Variants of an antibody Fv against a DUF1858 domain-containing protein

Target sequence: MKKPDSAKITKDTTLAEILKQPKLVDILAKYNLPCLNCPFAKMEMENLKIGRVCELYGINLEKLFKELNMAIKS

Starting Fv: VH: EVQLVQSGAEVKKPGSSVKVSCKASGYNFLIQIISWVRQAPGQGLEWMGEILALFDTSLYAQKFQGRVTITADESTSTAYMELSSLRSEDTAVYYCARSIFGMIDNTRYWGQGTLVTVSS VL: NFMLTQPHSVSESPGKTVTISCTRSSGSIGKDDVQWYQQRPGSAPTTVIYRNNKRPSGVPDRFSGSIDSSSNSASLTISGLKTEDEADYYCQSFDNEDYTVVFGGGTKLTVL

Backbone model:
Amino acid sequence: MKKPDSAKITKDTTLAEILKQPKLVDILAKYNLPCLNCPFAKMEMENLKIGRVCELYGINLEKLFKELNMAIKS
Amino acid sequence: EVQLVQSGAEVKKPGSSVKVSCKASGYNFLIQIISWVRQAPGQGLEWMGEILALFDTSLYAQKFQGRVTITADESTSTAYMELSSLRSEDTAVYYCARSIFGMIDNTRYWGQGTLVTVSS
Amino acid sequence: NFMLTQPHSVSESPGKTVTISCTRSSGSIGKDDVQWYQQRPGSAPTTVIYRNNKRPSGVPDRFSGSIDSSSNSASLTISGLKTEDEADYYCQSFDNEDYTVVFGGGTKLTVL
């Protein structure tokens, strides 16, 4: 059974979904993300889409998505 | 470069209110957590509460619940702390401090402090 | 809802090493990140350690932070003490169950 090519990272992928994959966490850490150890993170993380994250933090969306999607393919 | 600039010192009578401002620059204001911490003369640091404008959410220490209101104005990149029903034990230096929500480097940077004196 | 307990004061000579403790009353130290602040007299606090053991840019590497789970404490260690290190030092952590921030009572460091 072929493993589905399930989750290409798009602007609508949530931060919570990305954080479930250790390789993707390591890539985000290069961009100084995330800090999960504060009260607001406990309350709100599941609502935050990675495209919005890029806007808020001034991260190059195209560069980040290329790295994340390359990591998924391996 | 982070800069936090607070409003000037105030002298207040018991029973009145004070509102201290904290202008934060450097990052997108929405992702800045602005915390309020006070220090009575000769005493330690006491957390009062904080706000994150991104979620329009404020958190308060139980001790100050009902007396403190923390707000933010994104258009001016300014947070406010209002403390009501002032008493002499509220005399303190009030600091704002900023960390960035969600970043691994969440180093807290502090404003210069605002002295509030409550005198009879 | 927990407390962070620090010694009231510590002292040590220039060039030596000092360690300031920060003991958590309940729950496990370091699972909620610990920060350390330096406050010189008449000045606002500044961060010397964040996330248990990380140094902000510009903080000398003679400042270090650590966690000891057996004593349920965090420590700030300052090696090669300088007279400019004389200050009050505060630990701080998060209570992520009550959505609050907790400060230690502070430690006065005297450099003699």

Every structure and every effect reported here came from computational prediction, and none was measured. Binder residues carry H: for the heavy chain or L: for the light chain, and target residues have no prefix. Numbering is sequential along each chain rather than by an antibody scheme.

The site on the target spanned a loop and nearby helices. In the starting model, CDR-H3 lay along the loop from Asn32 to Cys35 and formed backbone hydrogen bonds with it. Several heavy-chain side chains surrounded the helical Phe40, while CDR-H1 rested on Leu56 and Tyr57. The light chain met Asn37, Pro39 and Met43. Each round was built on, and compared with, the best variant up to that point, called the working design.

Round 1. H:Gly102Pro changed a CDR-H3 glycine whose backbone hydrogen-bonded to that of Cys35. The calculation gave essentially unaltered binding to the target, and the glycine stayed. Proline kept the hydrogen bond and added contacts with Leu33, Pro34 and Tyr57. There seemed to be room for the ring, although the extra packing brought no clear benefit.

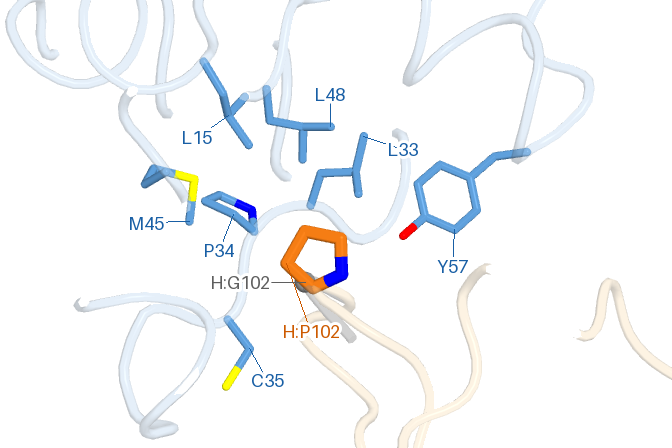
H:Gly102Pro among target residues including Leu33, Pro34, Cys35 and Tyr57, with the old residue in gray, the new one in orange and the target in blue. These views use one predicted model apiece and draw its polar contacts as dashes; a bond that most other predictions lack is treated as absent in the text.

Round 2. H:Ile31Tyr replaced a CDR-H1 isoleucine that lay against Leu56 and Tyr57. Per the model, it probably impaired recognition of the target, and it was dropped. The tyrosine could not be placed reliably, so its contacts were unknown. An aromatic ring may have been too bulky for this spot.

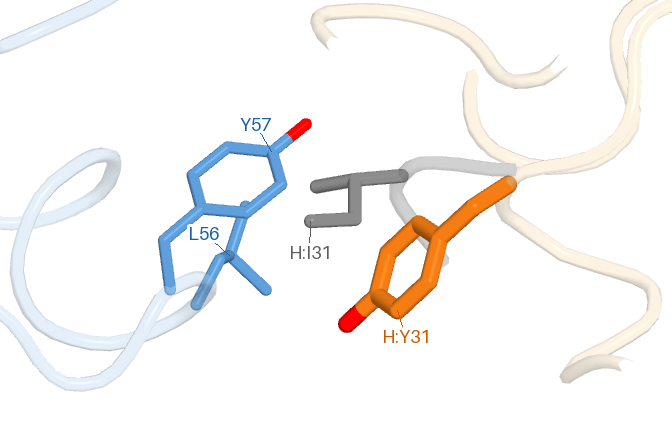
H:Ile31Tyr with target residues Leu56 and Tyr57.

Round 3. H:Phe101Met/H:Gly102Arg altered adjacent CDR-H3 residues. The phenylalanine had touched Cys38, Phe40 and Ala41, with its backbone bonded to Tyr57, and the glycine had bonded to Cys35. When introduced into this binder, the pair had little predicted effect on binding and was not kept. Methionine retained the Tyr57 bond and met Pro34, while arginine touched Asn32 and lost the Cys35 bond. H:Met103 traded its packing for a backbone hydrogen bond with Leu33, and CDR-H2 contacts shifted too. Gains and losses may have roughly cancelled.

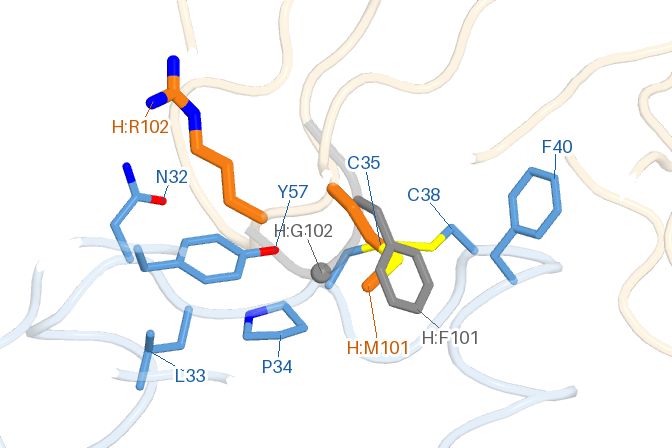
H:Phe101Met/H:Gly102Arg with target residues including Asn32, Pro34, Cys35, Phe40 and Tyr57.

Round 4. H:Ser58Ala/L:Phe94Tyr changed a CDR-H2 serine with no lasting target contact and a CDR-L3 phenylalanine that rested on Pro39. Predicted binding was greatly improved, and this variant became the working design. The alanine also made no consistent contact, whereas the tyrosine reached Asn37 and Cys38 as well as Pro39. A hydroxyl-bearing ring plausibly suited this partly polar stretch, but neither change was tried alone, so the gain belonged to the pair.

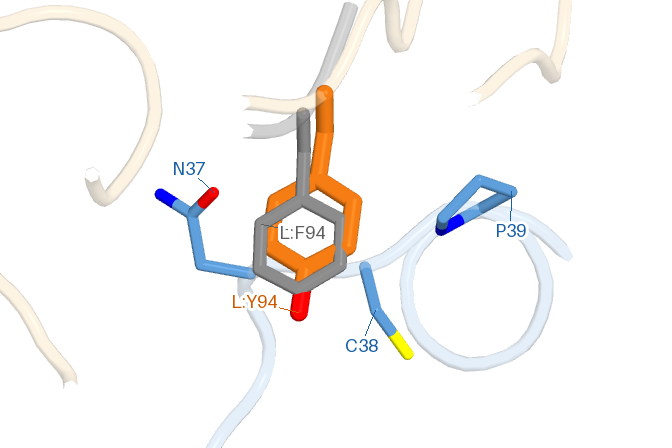
L:Phe94Tyr with target residues Asn37, Cys38 and Pro39.

Round 5. H:Asn106Met replaced a CDR-H3 asparagine that only grazed Cys35. Much weaker binding was computed, and the asparagine was retained. Methionine did settle against Cys35, so the contacts did not explain the loss. The short polar residue may have helped CDR-H3 hold its shape.

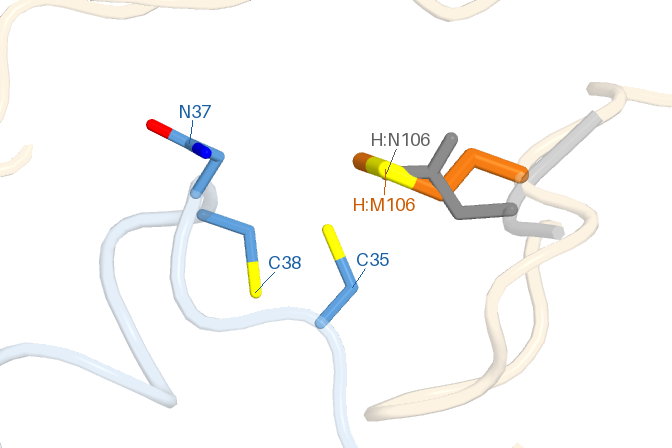
H:Asn106Met with target residues Cys35, Asn37 and Cys38.

Round 6. H:Asn28Tyr/L:Asn96Gln changed a CDR-H1 asparagine that hydrogen-bonded to the Leu56 backbone and a CDR-L3 asparagine that touched Cys38 and Lys42. Per the model, the pair probably impaired recognition severely, and it was set aside. Tyrosine exchanged the hydrogen bond for packing against Leu56 and Tyr57, while glutamine exchanged packing for a bond to the Asn37 backbone. Either site may have preferred the smaller amide, but the two effects could not be separated.

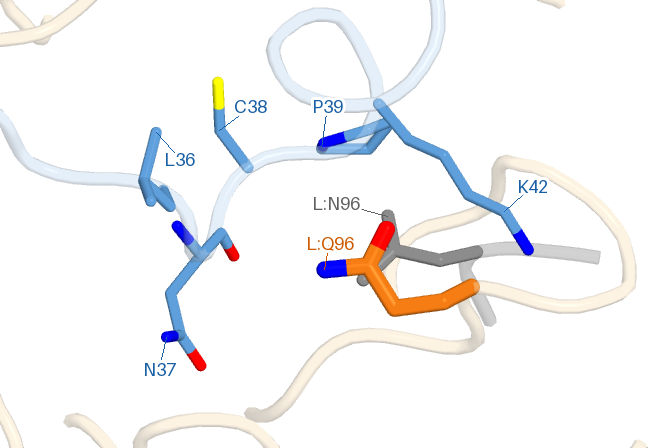
L:Asn96Gln with target residues including Asn37, Cys38 and Lys42.

Round 7. H:Met103Pro replaced a CDR-H3 methionine that contacted Asn32 and Tyr57. Introduced into the working design, it sharply impaired predicted binding and was discarded. Proline kept only the Tyr57 contact. H:Ile104 also lost its bond to the Asn32 backbone, and H:Asn28 its bond to Leu56. Proline restricts backbone geometry, and here it likely disturbed the alignment of CDR-H3 with the target loop.

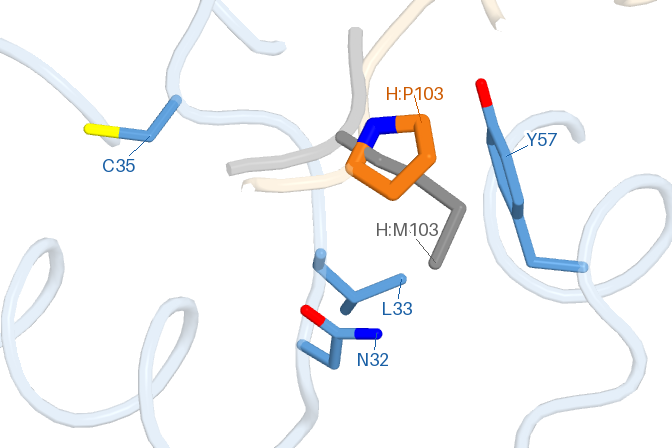
H:Met103Pro with target residues Asn32, Leu33, Cys35 and Tyr57.

Round 8. H:Ile104Ser changed a CDR-H3 residue that nestled against Ala29, Asn32, Leu33 and Pro34 and bonded to Asn32 through its backbone. Modelled binding was greatly impaired, so the isoleucine stayed. Serine held no persistent contact, and its neighbours H:Met103 and H:Asp105 both let go of Asn32. The branched hydrophobic side chain probably anchored this segment, keeping its backbone in position for hydrogen bonding.

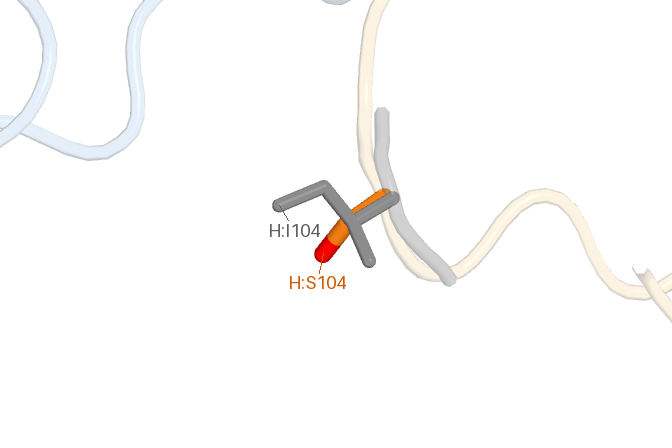
H:Ile104Ser, with the old binder laid onto the new pose and no target residues drawn.

Round 9. L:Asn96Ala shortened the CDR-L3 residue that touched Cys38 and Lys42. The calculation gave weaker binding, and the change was not kept. Alanine merely brushed Lys42, and L:Tyr94 lost its contact with Asn37. A methyl group seemed unable to stand in for the amide at this polar edge of the site.

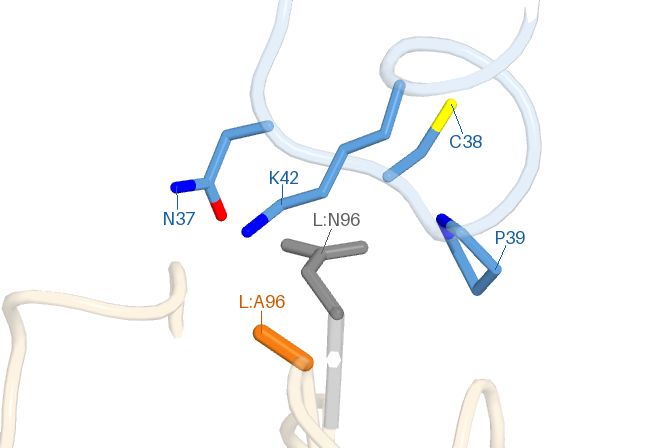
L:Asn96Ala with target residues Asn37, Cys38, Pro39 and Lys42.

Round 10. H:Leu54Trp enlarged a CDR-H2 residue that leaned on Leu56. Per the model, recognition was probably much impaired, and the leucine remained. Tryptophan reached Leu48 and Arg52 in addition to Leu56, while H:Phe101 exchanged its Met45 contact for Leu48. The contacts gave no clear cause, though fitting the large indole may have strained the surrounding packing.

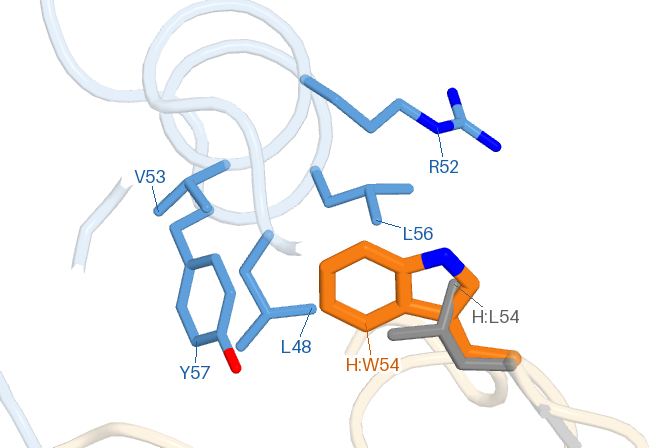
H:Leu54Trp with target residues including Leu48, Arg52 and Leu56.

Round 11. H:Ile31Val removed one carbon from the CDR-H1 side chain resting on Leu56 and Tyr57. When introduced into this binder, it improved predicted binding, and it joined the working design. Valine kept both contacts, and H:Tyr27 now met Tyr57. The smaller branched residue may have let CDR-H1 sit closer to the helix while still covering it.

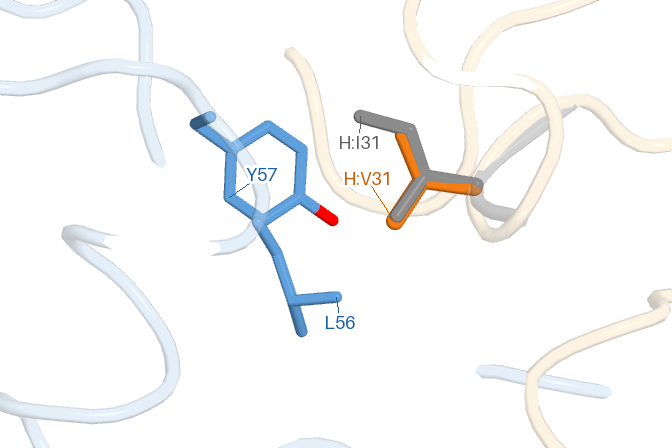
H:Ile31Val with target residues Leu56 and Tyr57.

Round 12. H:Val31Ala further trimmed the same side chain, which still touched Leu56 and Tyr57. Predicted binding was severely impaired, and valine was retained. The model gave no dependable placement for the alanine. Together with the tyrosine and isoleucine results, this suggested a narrow size preference, with alanine offering too little hydrophobic surface.

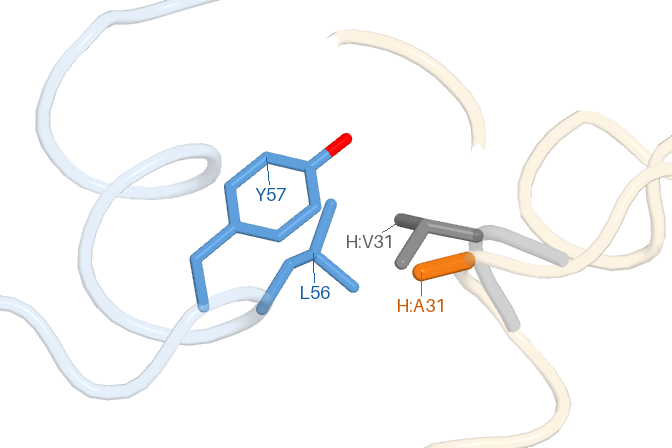
H:Val31Ala with target residues Leu56 and Tyr57.

Round 13. H:Tyr27Ile/L:Asp33Thr changed the CDR-H1 tyrosine against Tyr57 and a CDR-L1 aspartate that touched Asn37 and bonded to it through its own backbone. Weaker binding was computed, and the pair was dropped. Isoleucine made no stable contact, threonine touched Asn37 without the hydrogen bond, and L:Arg51 came away from Cys35. The lost aromatic contact, the lost bond or both could have been responsible.

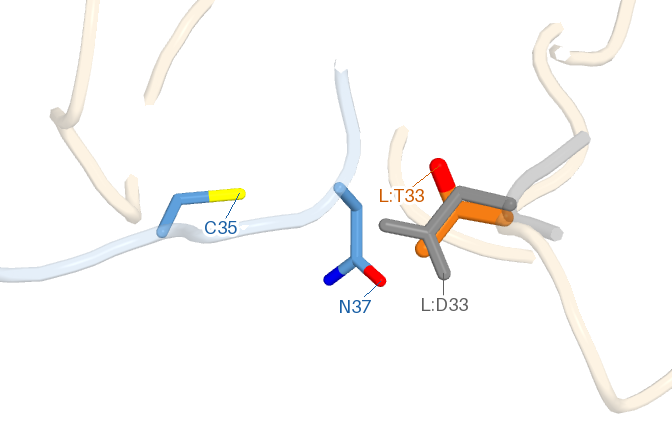
L:Asp33Thr with target residues Cys35 and Asn37.

Round 14. H:Phe101Trp/H:Gly102Phe added bulk to CDR-H3, where the phenylalanine touched Phe40, Ala41 and Met45, and the two backbones bonded to Tyr57 and Cys35 respectively. Per the model, the pair probably left recognition about the same, and it was not adopted. Both bonds survived. Tryptophan contacted Phe40, Ala41 and Leu48 and bonded to the Pro39 backbone, while the new phenylalanine reached Leu15, Leu33, Pro34 and Met45. Hydrogen bonds from H:Ile104 to Asn32 and from L:Lys31 to Asn37 were lost, perhaps offsetting those gains.

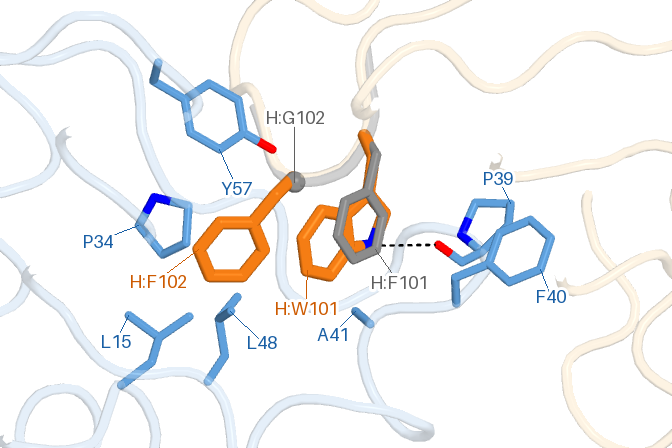
H:Phe101Trp/H:Gly102Phe with target residues including Leu15, Pro34, Pro39, Phe40 and Leu48.

Round 15. H:Asn28Leu replaced the CDR-H1 amide that hydrogen-bonded to the Leu56 backbone. Introduced into the working design, it greatly impaired modelled binding and was rejected. Leucine only skimmed Leu56, and the losses elsewhere included the contact of H:Tyr27 with Tyr57. Leucine is close to asparagine in size but its side chain cannot hydrogen-bond, so the polar link probably mattered. The tyrosine in round 6 had lacked it too.

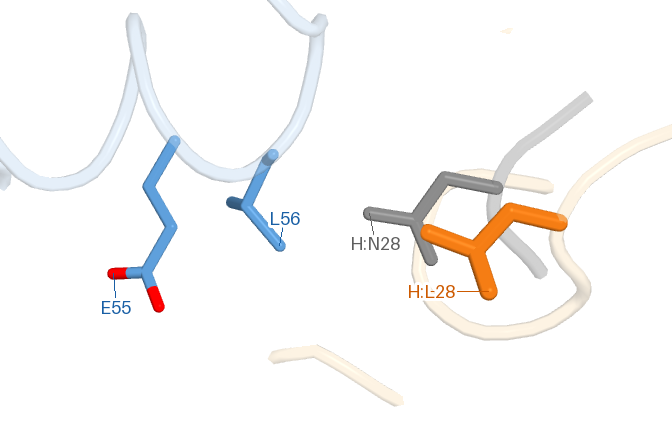
H:Asn28Leu with target residues Glu55 and Leu56.

Round 16. H:Thr57Lys changed a CDR-H2 threonine that sat against Phe40. Predicted binding was improved, and the lysine entered the working design. It kept the Phe40 contact, reached Met43 and formed a salt bridge with Glu44. H:Phe101 also gained Glu44 and Leu48, although H:Phe55 left Phe40 and L:Asn96 left Cys38. Lysine likely suited the site because its hydrocarbon stem could cover nonpolar residues while its charged tip met the acid.

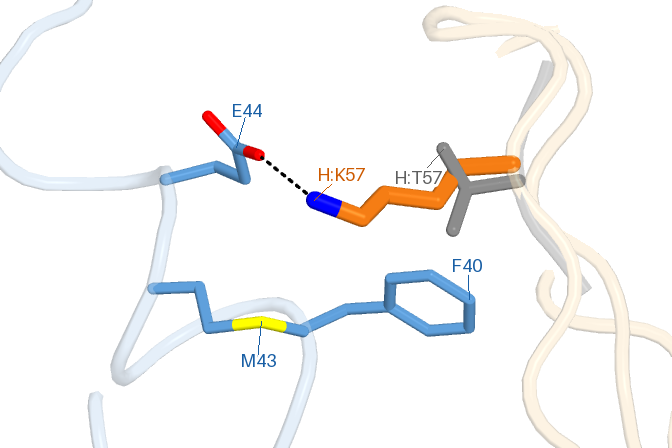
H:Thr57Lys with target residues Phe40, Met43 and Glu44.

Round 17. H:Tyr27Arg replaced the CDR-H1 ring that lay against Tyr57. The calculation gave much weaker binding, and the tyrosine stayed. Arginine found no lasting partner on the target, like isoleucine in round 13. An aromatic ring seemed a better match for Tyr57 than either a charged or an aliphatic side chain.

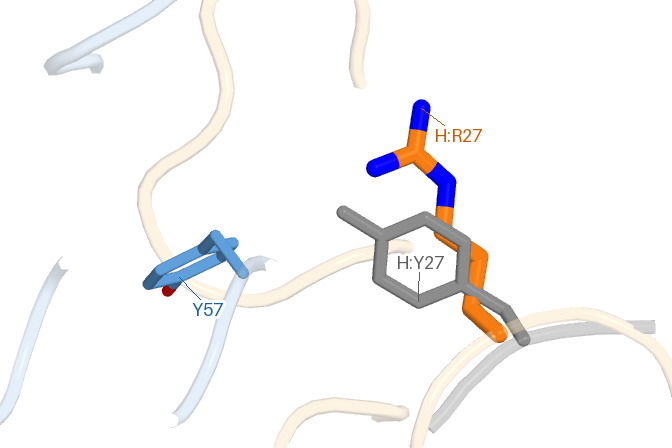
H:Tyr27Arg with target residue Tyr57.

Round 18. L:Tyr99Asn changed a CDR-L3 tyrosine that covered Pro39 and Met43. Per the model, it probably impaired recognition, and it was not carried forward. Asparagine made no consistent contact. Among the shifts elsewhere, H:Leu59 lost Met43 and H:Phe101 lost Glu44 and Leu48. The amide was probably too short and too polar for this hydrophobic patch.

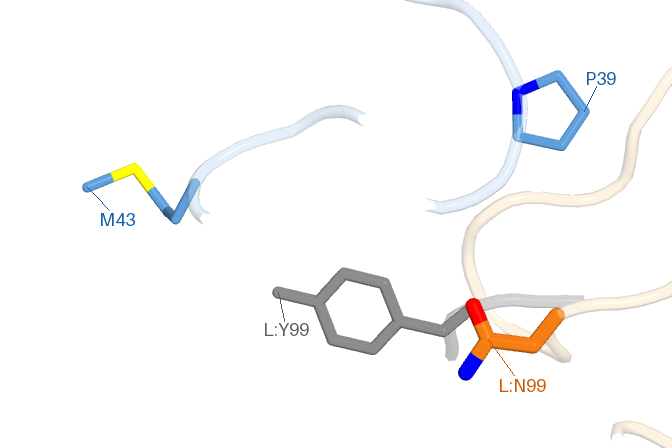
L:Tyr99Asn with target residues Pro39 and Met43.

The highest-ranked variant was the working design from round 16, carrying H:Ile31Val/H:Thr57Lys/H:Ser58Ala/L:Phe94Tyr. It was predicted to bind far better than the starting Fv, and its interface was modelled with confidence.

Final Fv: VH: EVQLVQSGAEVKKPGSSVKVSCKASGYNFLVQIISWVRQAPGQGLEWMGEILALFDKALYAQKFQGRVTITADESTSTAYMELSSLRSEDTAVYYCARSIFGMIDNTRYWGQGTLVTVSS VL: NFMLTQPHSVSESPGKTVTISCTRSSGSIGKDDVQWYQQRPGSAPTTVIYRNNKRPSGVPDRFSGSIDSSSNSASLTISGLKTEDEADYYCQSYDNEDYTVVFGGGTKLTVL

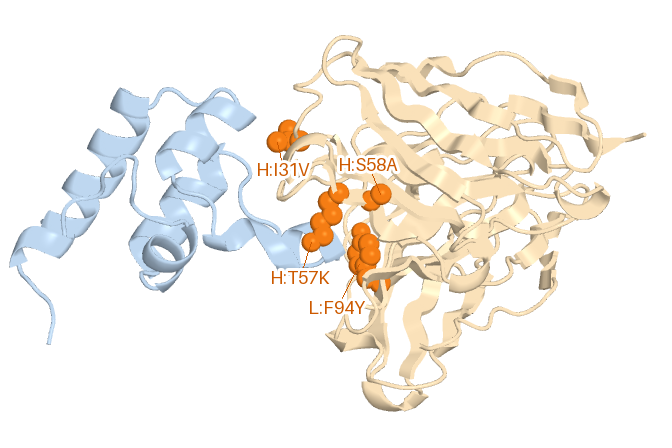
The whole final complex, with the target in pale blue, the binder in pale orange and the side chains that differ from the start as orange spheres.

Along the target loop, the predictions favored a CDR-H3 with its backbone bonded to Asn32 and Cys35, supported by methionine at H:103 and a branched hydrophobic anchor at H:104. Positions H:101 and H:102 accepted quite different side chains without a clear gain. Around Leu56 and Tyr57 the preferences were narrower: an aromatic ring at H:27, a hydrogen-bonding amide at H:28, valine at H:31 and leucine rather than tryptophan at H:54.

From Asn37 to Glu44, the predictions favored nonpolar cover for Pro39, Phe40 and Met43, including tyrosine at L:99, with polar partners at the edges. These were lysine at H:57 for Glu44 and asparagine at L:96 beside Asn37 and Lys42. Tyrosine at L:94 was favored as well, though it was introduced only together with alanine at H:58.

The predictions argued against proline at H:103, small polar residues at H:104 or L:99, alanine or tyrosine at H:31, arginine at H:27, and nonpolar replacements for the asparagines at H:28, H:106 and L:96. Added bulk often made new contacts without improving predicted binding, so matching size and polarity to each patch appeared to be the better guide.